The target is UPF0310 protein NCTC10437_00062.

Target sequence: MTNWINTVSRDHVERGVRGRFTQANHGKPHMLRKMERGDWIVFYSPRTVYPDGPALQAFTAIGRIVDDEPYPADISSESPLWRRNVDFLDCVETPIRPLLPDLDFIEDKARWGYKFRFGVFRIDDHDLEVIRAAMVAGVAQASAPS

Starting binder sequence: SRRERLIEILEKALDIVENDPDADLWQANYYYKGTSILIEIDLKDKVYSVAFYPDPDDDDTEKNIPEPVSREEAIEILKKALEKVKSE

The two are predicted to dock like this:
């Protein structure tokens, strides 16, 4: 079982959450092909709107891959956008900056954004749990009396 | 040293590209003398990306996702970078 980060602006993440799918690398299939059923996928959004919206720098969704292979969004297209189906968890949008000291995949804290330039990459179980716990704990806090 | 670490990264990348080892996705990022260095090698899908960016003081890290090159181009880029760093 593998854990993935997918770097996607919030507006595109929201479309995927509504449709219960993900795309990657501008609709290319090669990274999606590496994902297996049951893999965790976390969405990091540098911006609110692709490509020039305001900075966000937050984890915006988390879920599990629930199919076995990529499928084309439009089977009749000559150059289809490729997707995987995702079972999204209830979660709270979670800024990355408070988590930076605890994320091992961030090797250079001063240049923490560099890793996300890959778009899609693997993270270990420790880093997944740091992110997942923060996103899920925020759900409990958001529903608490104030 | 940071120079020695960059040499190690470039040598590893070149070894992977030339010798096609078993790893299905290999990624490395490094910062050296004002340059962000990103290398992505996907052996199963034959995707090779080697990119050098100026120091990204802007907020737009998403827009600098490496674009793929051919295997031959990747080898050439890596060899030239390695030559340059070793001669410093």
């Amino acid at each position: 079982m593998t854990n993935w980060i997918n770097t996607v602006s919030r507006d595109h993440v929201e479309r995927g959450v509504r449709g219960r799918f993900t795309q990657a690398n501008h609709g290319k299939p090669h990274m999606l092909r590496k994902m297996e059923r049951g893999d965790w996928i976390v969405f990091y959004s540098p911006r609110t709107v692709y490509p020039d919206g305001p900075a966000l720098q937050a984890f915006t969704a988390i879920g599990r891959i629930v199919d076995d292979e990529p499928y084309p969004a439009d089977i009749s297209s000559e150059s289809p956008l490729w997707r995987r189906n995702v079972d999204f968890l209830d979660c709270v949008e979670t800024p990355i900056r408070p988590l930076l000291p605890d994320l091992d995949f961030i090797e250079d804290k001063a240049r923490w954004g560099y890793k996300f330039r890959f778009g899609v990459f693997r993270i270990d179980d420790h880093d997944l749990e740091v992110i997942r716990a923060a996103m899920v704990a925020g759900v409990a806090q958001a529903s608490a009396p104030s | 040293s940071r120079r020695e670490r960059l040499i190690e990264i470039l040598e590893k990348a070149l070894d992977i590209v030339e010798n096609d080892p078993d790893a299905d996705l290999w990624q490395a990022n490094y910062y050296y003398k004002g340059t962000s260095i990103l290398i992505e090698i996907d052996l199963k899908d034959k995707v090779y990306s080697v990119a050098f960016y100026p120091d990204p003081d802007d907020d737009d890290t998403e827009k600098n996702i490496p674009e793929p090159v051919s295997r031959e181009e990747a080898i050439e880029i890596l060899k030239k970078a390695l030559e340059k760093v070793k001669s410093e």

All structures and binding outcomes here are computer predictions, not laboratory measurements.

## Design 1

Problem: By your best estimate, does L43V/I65R strengthen, weaken or preserve the starting design's binding?

Solution: It strengthens predicted binding. Binder loop residue Ile65 only grazes target Arg117. Arg65 lies against target Arg117 and Gly119 and hydrogen-bonds to the target's Asn25 and Thr7 backbone. Binder loop position 43 makes no lasting contact either way, so arginine's reach and hydrogen-bond donors are a plausible explanation, though neither mutation is tested alone. This design becomes the incumbent, the best so far, on which further mutations are made.

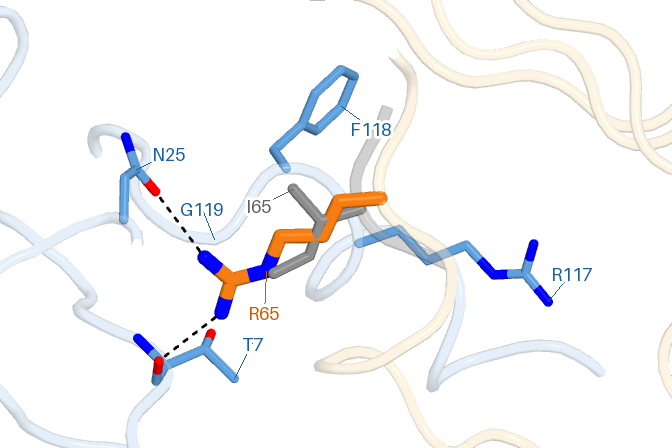
I65R, with the old side chain gray, the new one orange, and target Thr7, Asn25, Arg117, Phe118 and Gly119 blue. Only one of the repeated predictions is pictured each time, with dashes for its possible hydrogen bonds; the discussion ignores those that don't recur across predictions.

## Design 2

Problem: If we make N29L, do we lose affinity?

Solution: No, predicted affinity is kept. On the binder's first strand, Asn29 rests against target Phe118, while leucine also reaches target Tyr114 and Lys115. The extra nonpolar contact brings no evident benefit, and the incumbent stays.

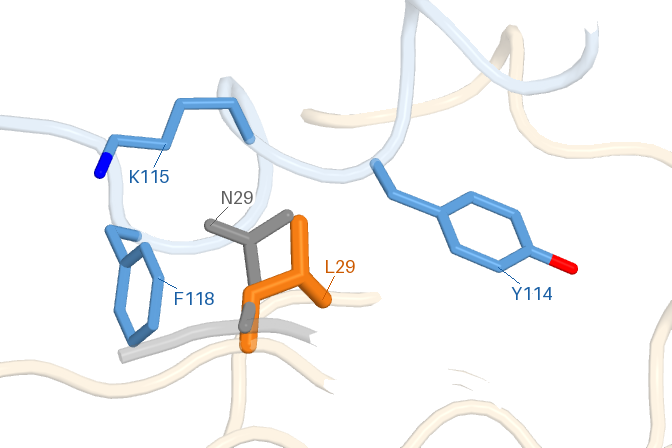
N29L beside target Tyr114, Lys115 and Phe118.

## Design 3

Problem: Does N64G/P66N compromise recognition of the target?

Solution: No, modelled recognition is essentially unaffected. Both original binder loop residues merely brush target Arg117. Gly64 has no lasting contact and Asn66 skims target Phe118, so there is apparently little gained or lost. Neither mutation is kept.

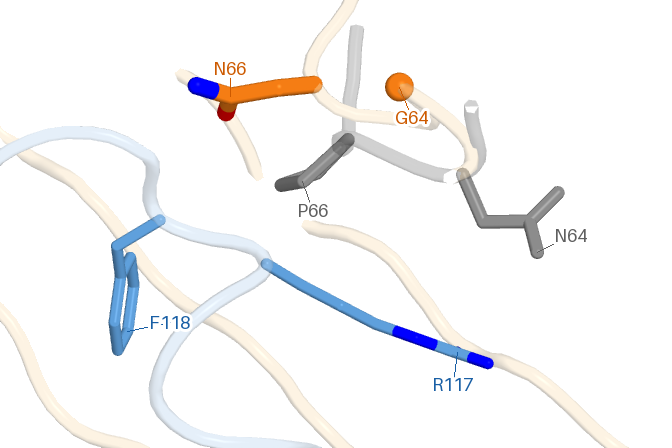
N64G/P66N near target Arg117 and Phe118.

## Design 4

Problem: In your view, does T61V make the binder stick better?

Solution: Yes, it improves predicted binding. Binder loop residue Thr61 hardly meets target Pro46 and Arg117, whereas valine settles against both and against target Phe116. Replacing a hydroxyl with a methyl probably suits this largely nonpolar patch. Elsewhere, binder Asn29 and Asp42 gain hydrogen bonds to target Lys115 and His30, respectively. T61V joins the incumbent.

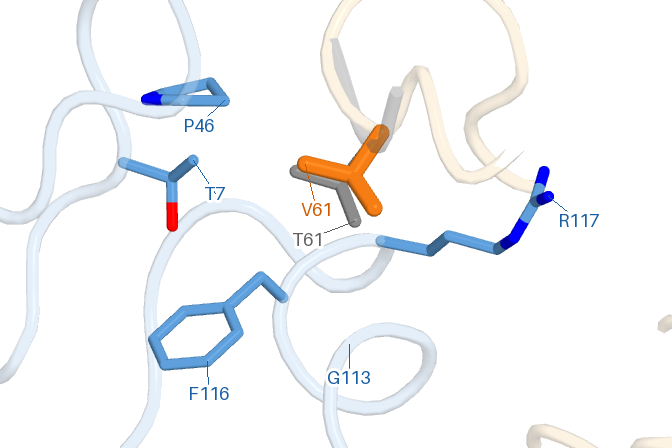
T61V among target Pro46, Phe116 and Arg117.

## Design 5

Problem: Is the D42Y variant likely to gain or lose affinity?

Solution: It is predicted to lose a great deal. Asp42, on the binder's second strand, forms a salt bridge with target Lys34 and a hydrogen bond with target His30. Tyrosine only leans on Lys34, and binder Asp45 loses its own bridge to that lysine. This basic patch seems to need a compact acidic partner. The incumbent stays.

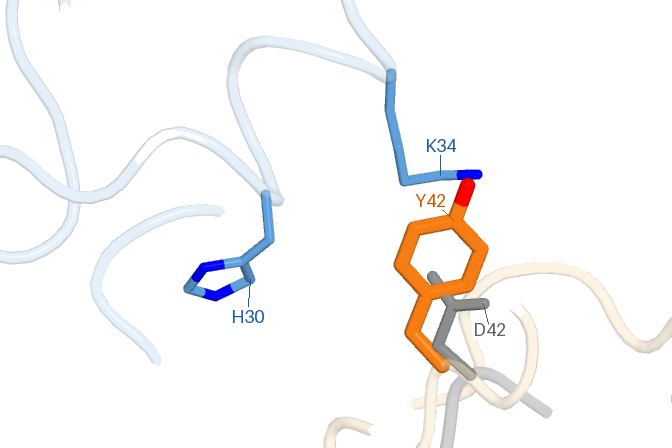
D42Y beside target His30 and Lys34.

## Design 6

Problem: Relative to the incumbent, is Q27F/I39L/V47T a tighter or a looser binder?

Solution: Much looser, by prediction. Among these binder strand residues, Gln27 hydrogen-bonds to the target's Val120 backbone and lies against its Phe118 and Phe121, Ile39 grazes target Phe118, and Val47 meets target His30. Phenylalanine cannot supply glutamine's hydrogen bond, but the variant cannot be placed reliably on the target, so the cause remains uncertain. It is set aside.

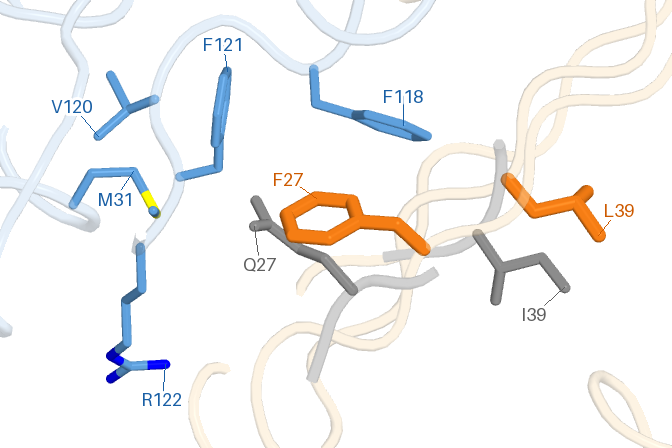
Q27F/I39L with target Phe118, Val120 and Phe121.

## Design 7

Problem: Would you estimate that L25R strengthens, weakens or preserves binding?

Solution: It weakens binding sharply, by the computed estimate. Binder loop residue Leu25 nestles against target Met31, Lys34 and Arg122. Arginine keeps only Met31 of these and hydrogen-bonds to the backbone of target Phe118 and Val120, while binder Gln27 loses its hold on target Val120 and Phe121. Arginine appears to displace a useful neighbour. Leu25 stays.

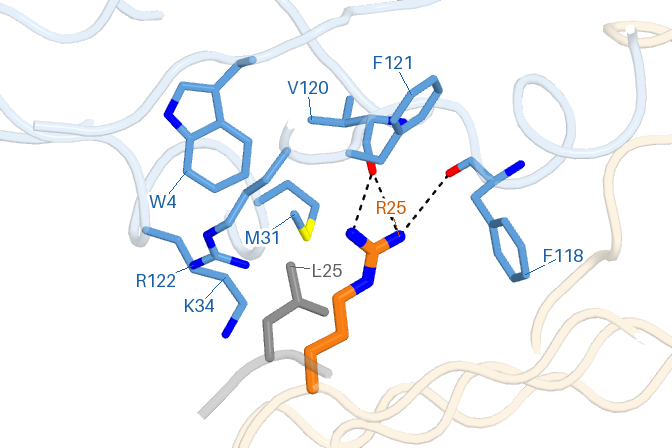
L25R among target Met31, Lys34, Phe118, Val120 and Arg122.

## Design 8

Problem: If we make S36I/E62D/R65E, do we lose affinity?

Solution: Yes, predicted affinity falls. Binder strand position 36 contacts target Tyr114 either way. In the binder loop, Asp62 gives up glutamate's hydrogen bonds to target Ser9 for a salt bridge with target Arg47. Glu65 reaches target His26 but abandons all of arginine's partners. That charge reversal is a reasonable suspect, although it is not isolated. The incumbent stays.

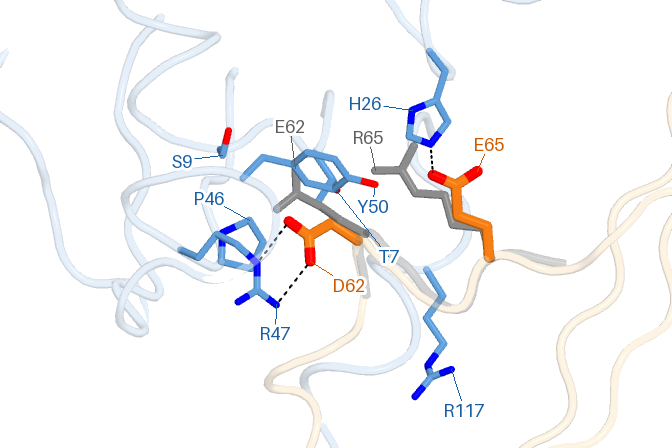
E62D/R65E with target Thr7, Ser9, His26, Arg47 and Arg117.

## Design 9

Problem: Does I39M/Y53W compromise recognition?

Solution: Yes, modelled recognition is severely compromised. On the binder's strands, position 39 still skims target Phe118 and position 53 still rests on target Arg117. Binder Asn29 loses its hydrogen bond to target Lys115, but the contacts do not explain so large a drop. Neither mutation is kept.

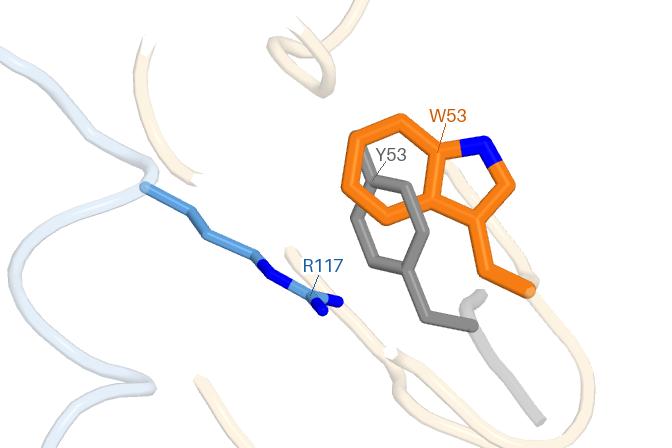
Y53W beside target Arg117.

## Design 10

Problem: Do you think Q27E/A28Q makes the binder stick better?

Solution: No, it makes predicted binding far worse. On the binder's first strand, position 28 remains marginal to the interface. Glu27 stays against target Phe118 and Phe121 and gains a salt bridge with target Lys115, but loses the bond to the target's Val120 backbone. Glutamate lacks glutamine's amide donor, which may matter more than the added charge pair, though A28Q could contribute. The incumbent stays.

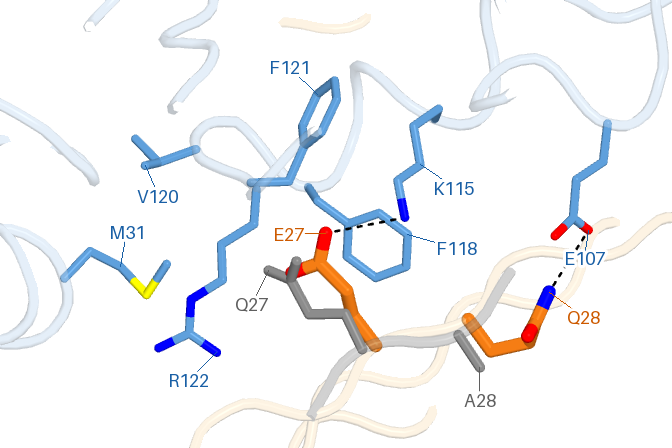
Q27E/A28Q with target Lys115, Phe118, Val120 and Phe121.

## Design 11

Problem: Would you expect Y30F/L38Y/R65K to gain or lose affinity?

Solution: It is expected to lose affinity. On the binder's strands, position 30 loses a faint contact with target Tyr114, while Tyr38, like leucine, covers target Arg117 and Phe118. Binder Lys65 trades arginine's contacts for a hydrogen bond to the target's Phe118 backbone. Positive charge alone may not replace arginine's branched head, though the bulkier Tyr38 could also be responsible. The incumbent stays.

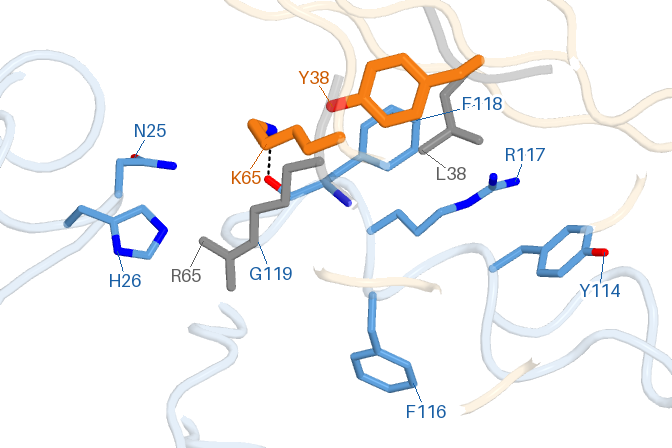
L38Y/R65K with target Asn25, Arg117, Phe118 and Gly119.

## Design 12

Problem: Relative to the incumbent, is Y30F/V61A/E62D tighter or looser?

Solution: Tighter, by prediction. Binder Phe30 only brushes target Glu107. Binder Ala61 keeps target Phe116 and Arg117 but releases Pro46. Binder Asp62 leaves target Val8 and Ser9, retains Pro46 and Tyr50, and forms a salt bridge with target Arg47. Elsewhere, binder Leu38 and Tyr53 now reach target Tyr114.

Shorter loop side chains may let the binder seat better, but no mutation can be credited alone. Y30F and E62D also occur in designs that fare worse, so a combined result is no verdict on each part. All three mutations enter the incumbent.

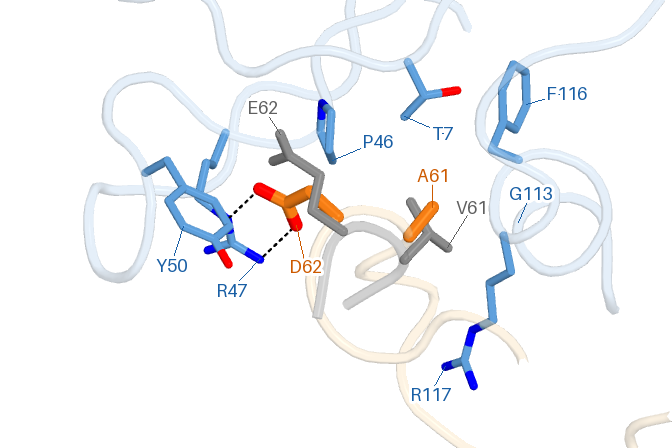
V61A/E62D among target Pro46, Arg47, Tyr50, Phe116 and Arg117.

## Design 13

Problem: What is your estimate: does N64I strengthen, weaken or preserve binding?

Solution: It weakens predicted binding. In this incumbent, the backbone of binder Asn64 hydrogen-bonds to target Arg117. Isoleucine still touches that arginine but loses the bond. Since glycine is tolerated here in Design 3, a branched side chain disturbing the loop seems likelier than a strict need for asparagine. Asn64 stays.

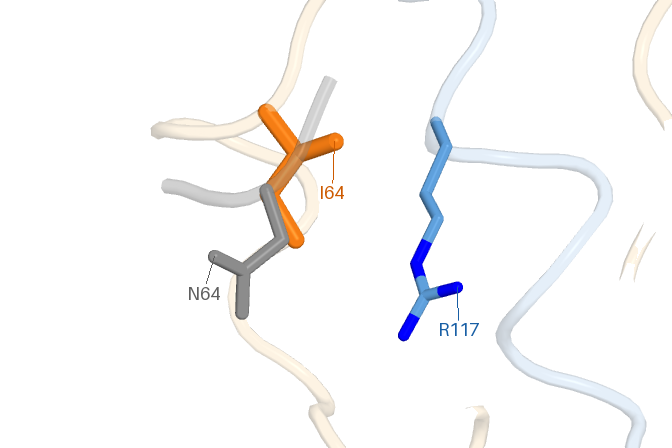
N64I beside target Arg117.

## Design 14

Problem: If we make V47N, do we lose affinity?

Solution: No, computed affinity holds about level. Val47, on the binder's third strand, sits against target His30, which asparagine scarcely reaches. That contact apparently contributes little. The incumbent is unchanged.

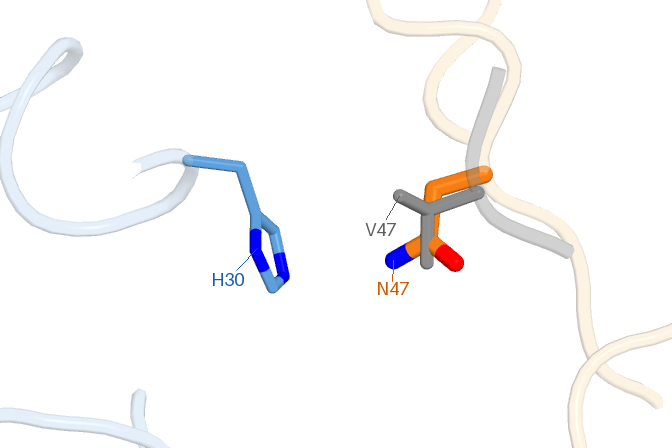
V47N beside target His30.

## Design 15

Problem: Does L38F/D57N compromise recognition?

Solution: Yes, predicted recognition suffers. Binder Phe38 keeps leucine's target partners, Tyr114, Arg117 and Phe118. Neutralizing binder loop residue Asp57 removes its salt bridge with target Arg117 and its contact with Tyr114, and binder Tyr53 and Pro54 also lose contacts with that tyrosine. Lost charge, added bulk or both could be responsible. Neither mutation is kept.

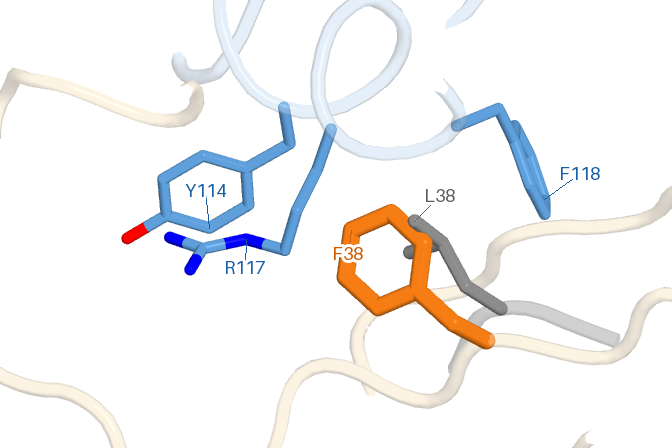
L38F with target Tyr114, Arg117 and Phe118.

## Design 16

Problem: In your view, does Q27K/L38F make the binder stick better?

Solution: No, predicted binding is far worse. No dependable bound arrangement emerges, so new contacts cannot be read. Lysine removes the binder's Gln27 amide and brings positive charge toward a basic target surface, a plausible liability that cannot be separated from L38F. The incumbent stays.

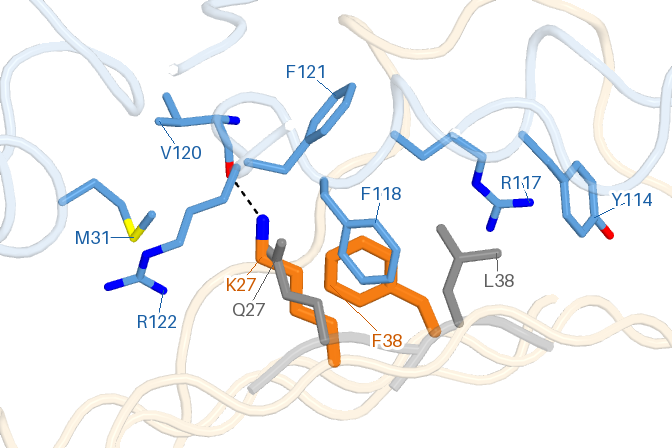
Q27K/L38F with target Tyr114, Arg117, Phe118, Val120 and Phe121.

## What the predictions favor

The overall best is Design 12, which carries Y30F/L43V/T61A/E62D/I65R relative to the start and is predicted to bind far better.

Its sequence: SRRERLIEILEKALDIVENDPDADLWQANFYYKGTSILIEIDVKDKVYSVAFYPDPDDDDADKNRPEPVSREEAIEILKKALEKVKSE

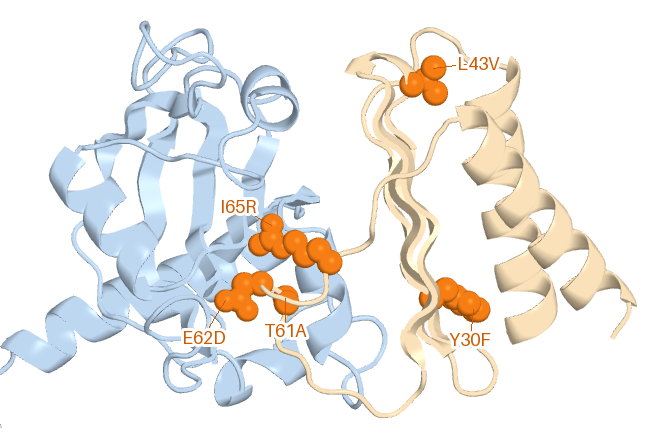
The whole final complex, with the target pale blue, the binder pale orange and side chains that differ from the start as orange spheres.

The predictions favor a binder whose strands cover the target's Tyr114, Arg117 and Phe118, using Leu38 and Tyr53. Alongside, they favor nonpolar leucine at binder position 25 and side chains that can hydrogen-bond to the target backbone: glutamine at 27 for Val120, and arginine at 65 for Thr7. A small nonpolar residue at binder position 61 suits the patch around target Phe116.

Acidic binder residues match the target's basic ones: Asp42 pairs with Lys34, Asp57 with Arg117 and Asp62 with Arg47. Of these, only Asp42 is tested alone, and the preferences at 27, 38, 53 and 65 likewise rest on combined mutations.

Binder positions 29 and 47 tolerate the single substitutions tried. The predictions argue against arginine at 25, tyrosine at 42 and isoleucine at 64. Less directly, they argue against replacing Gln27 or Arg65, neutralizing Asp57, or enlarging the side chains at 38 and 53.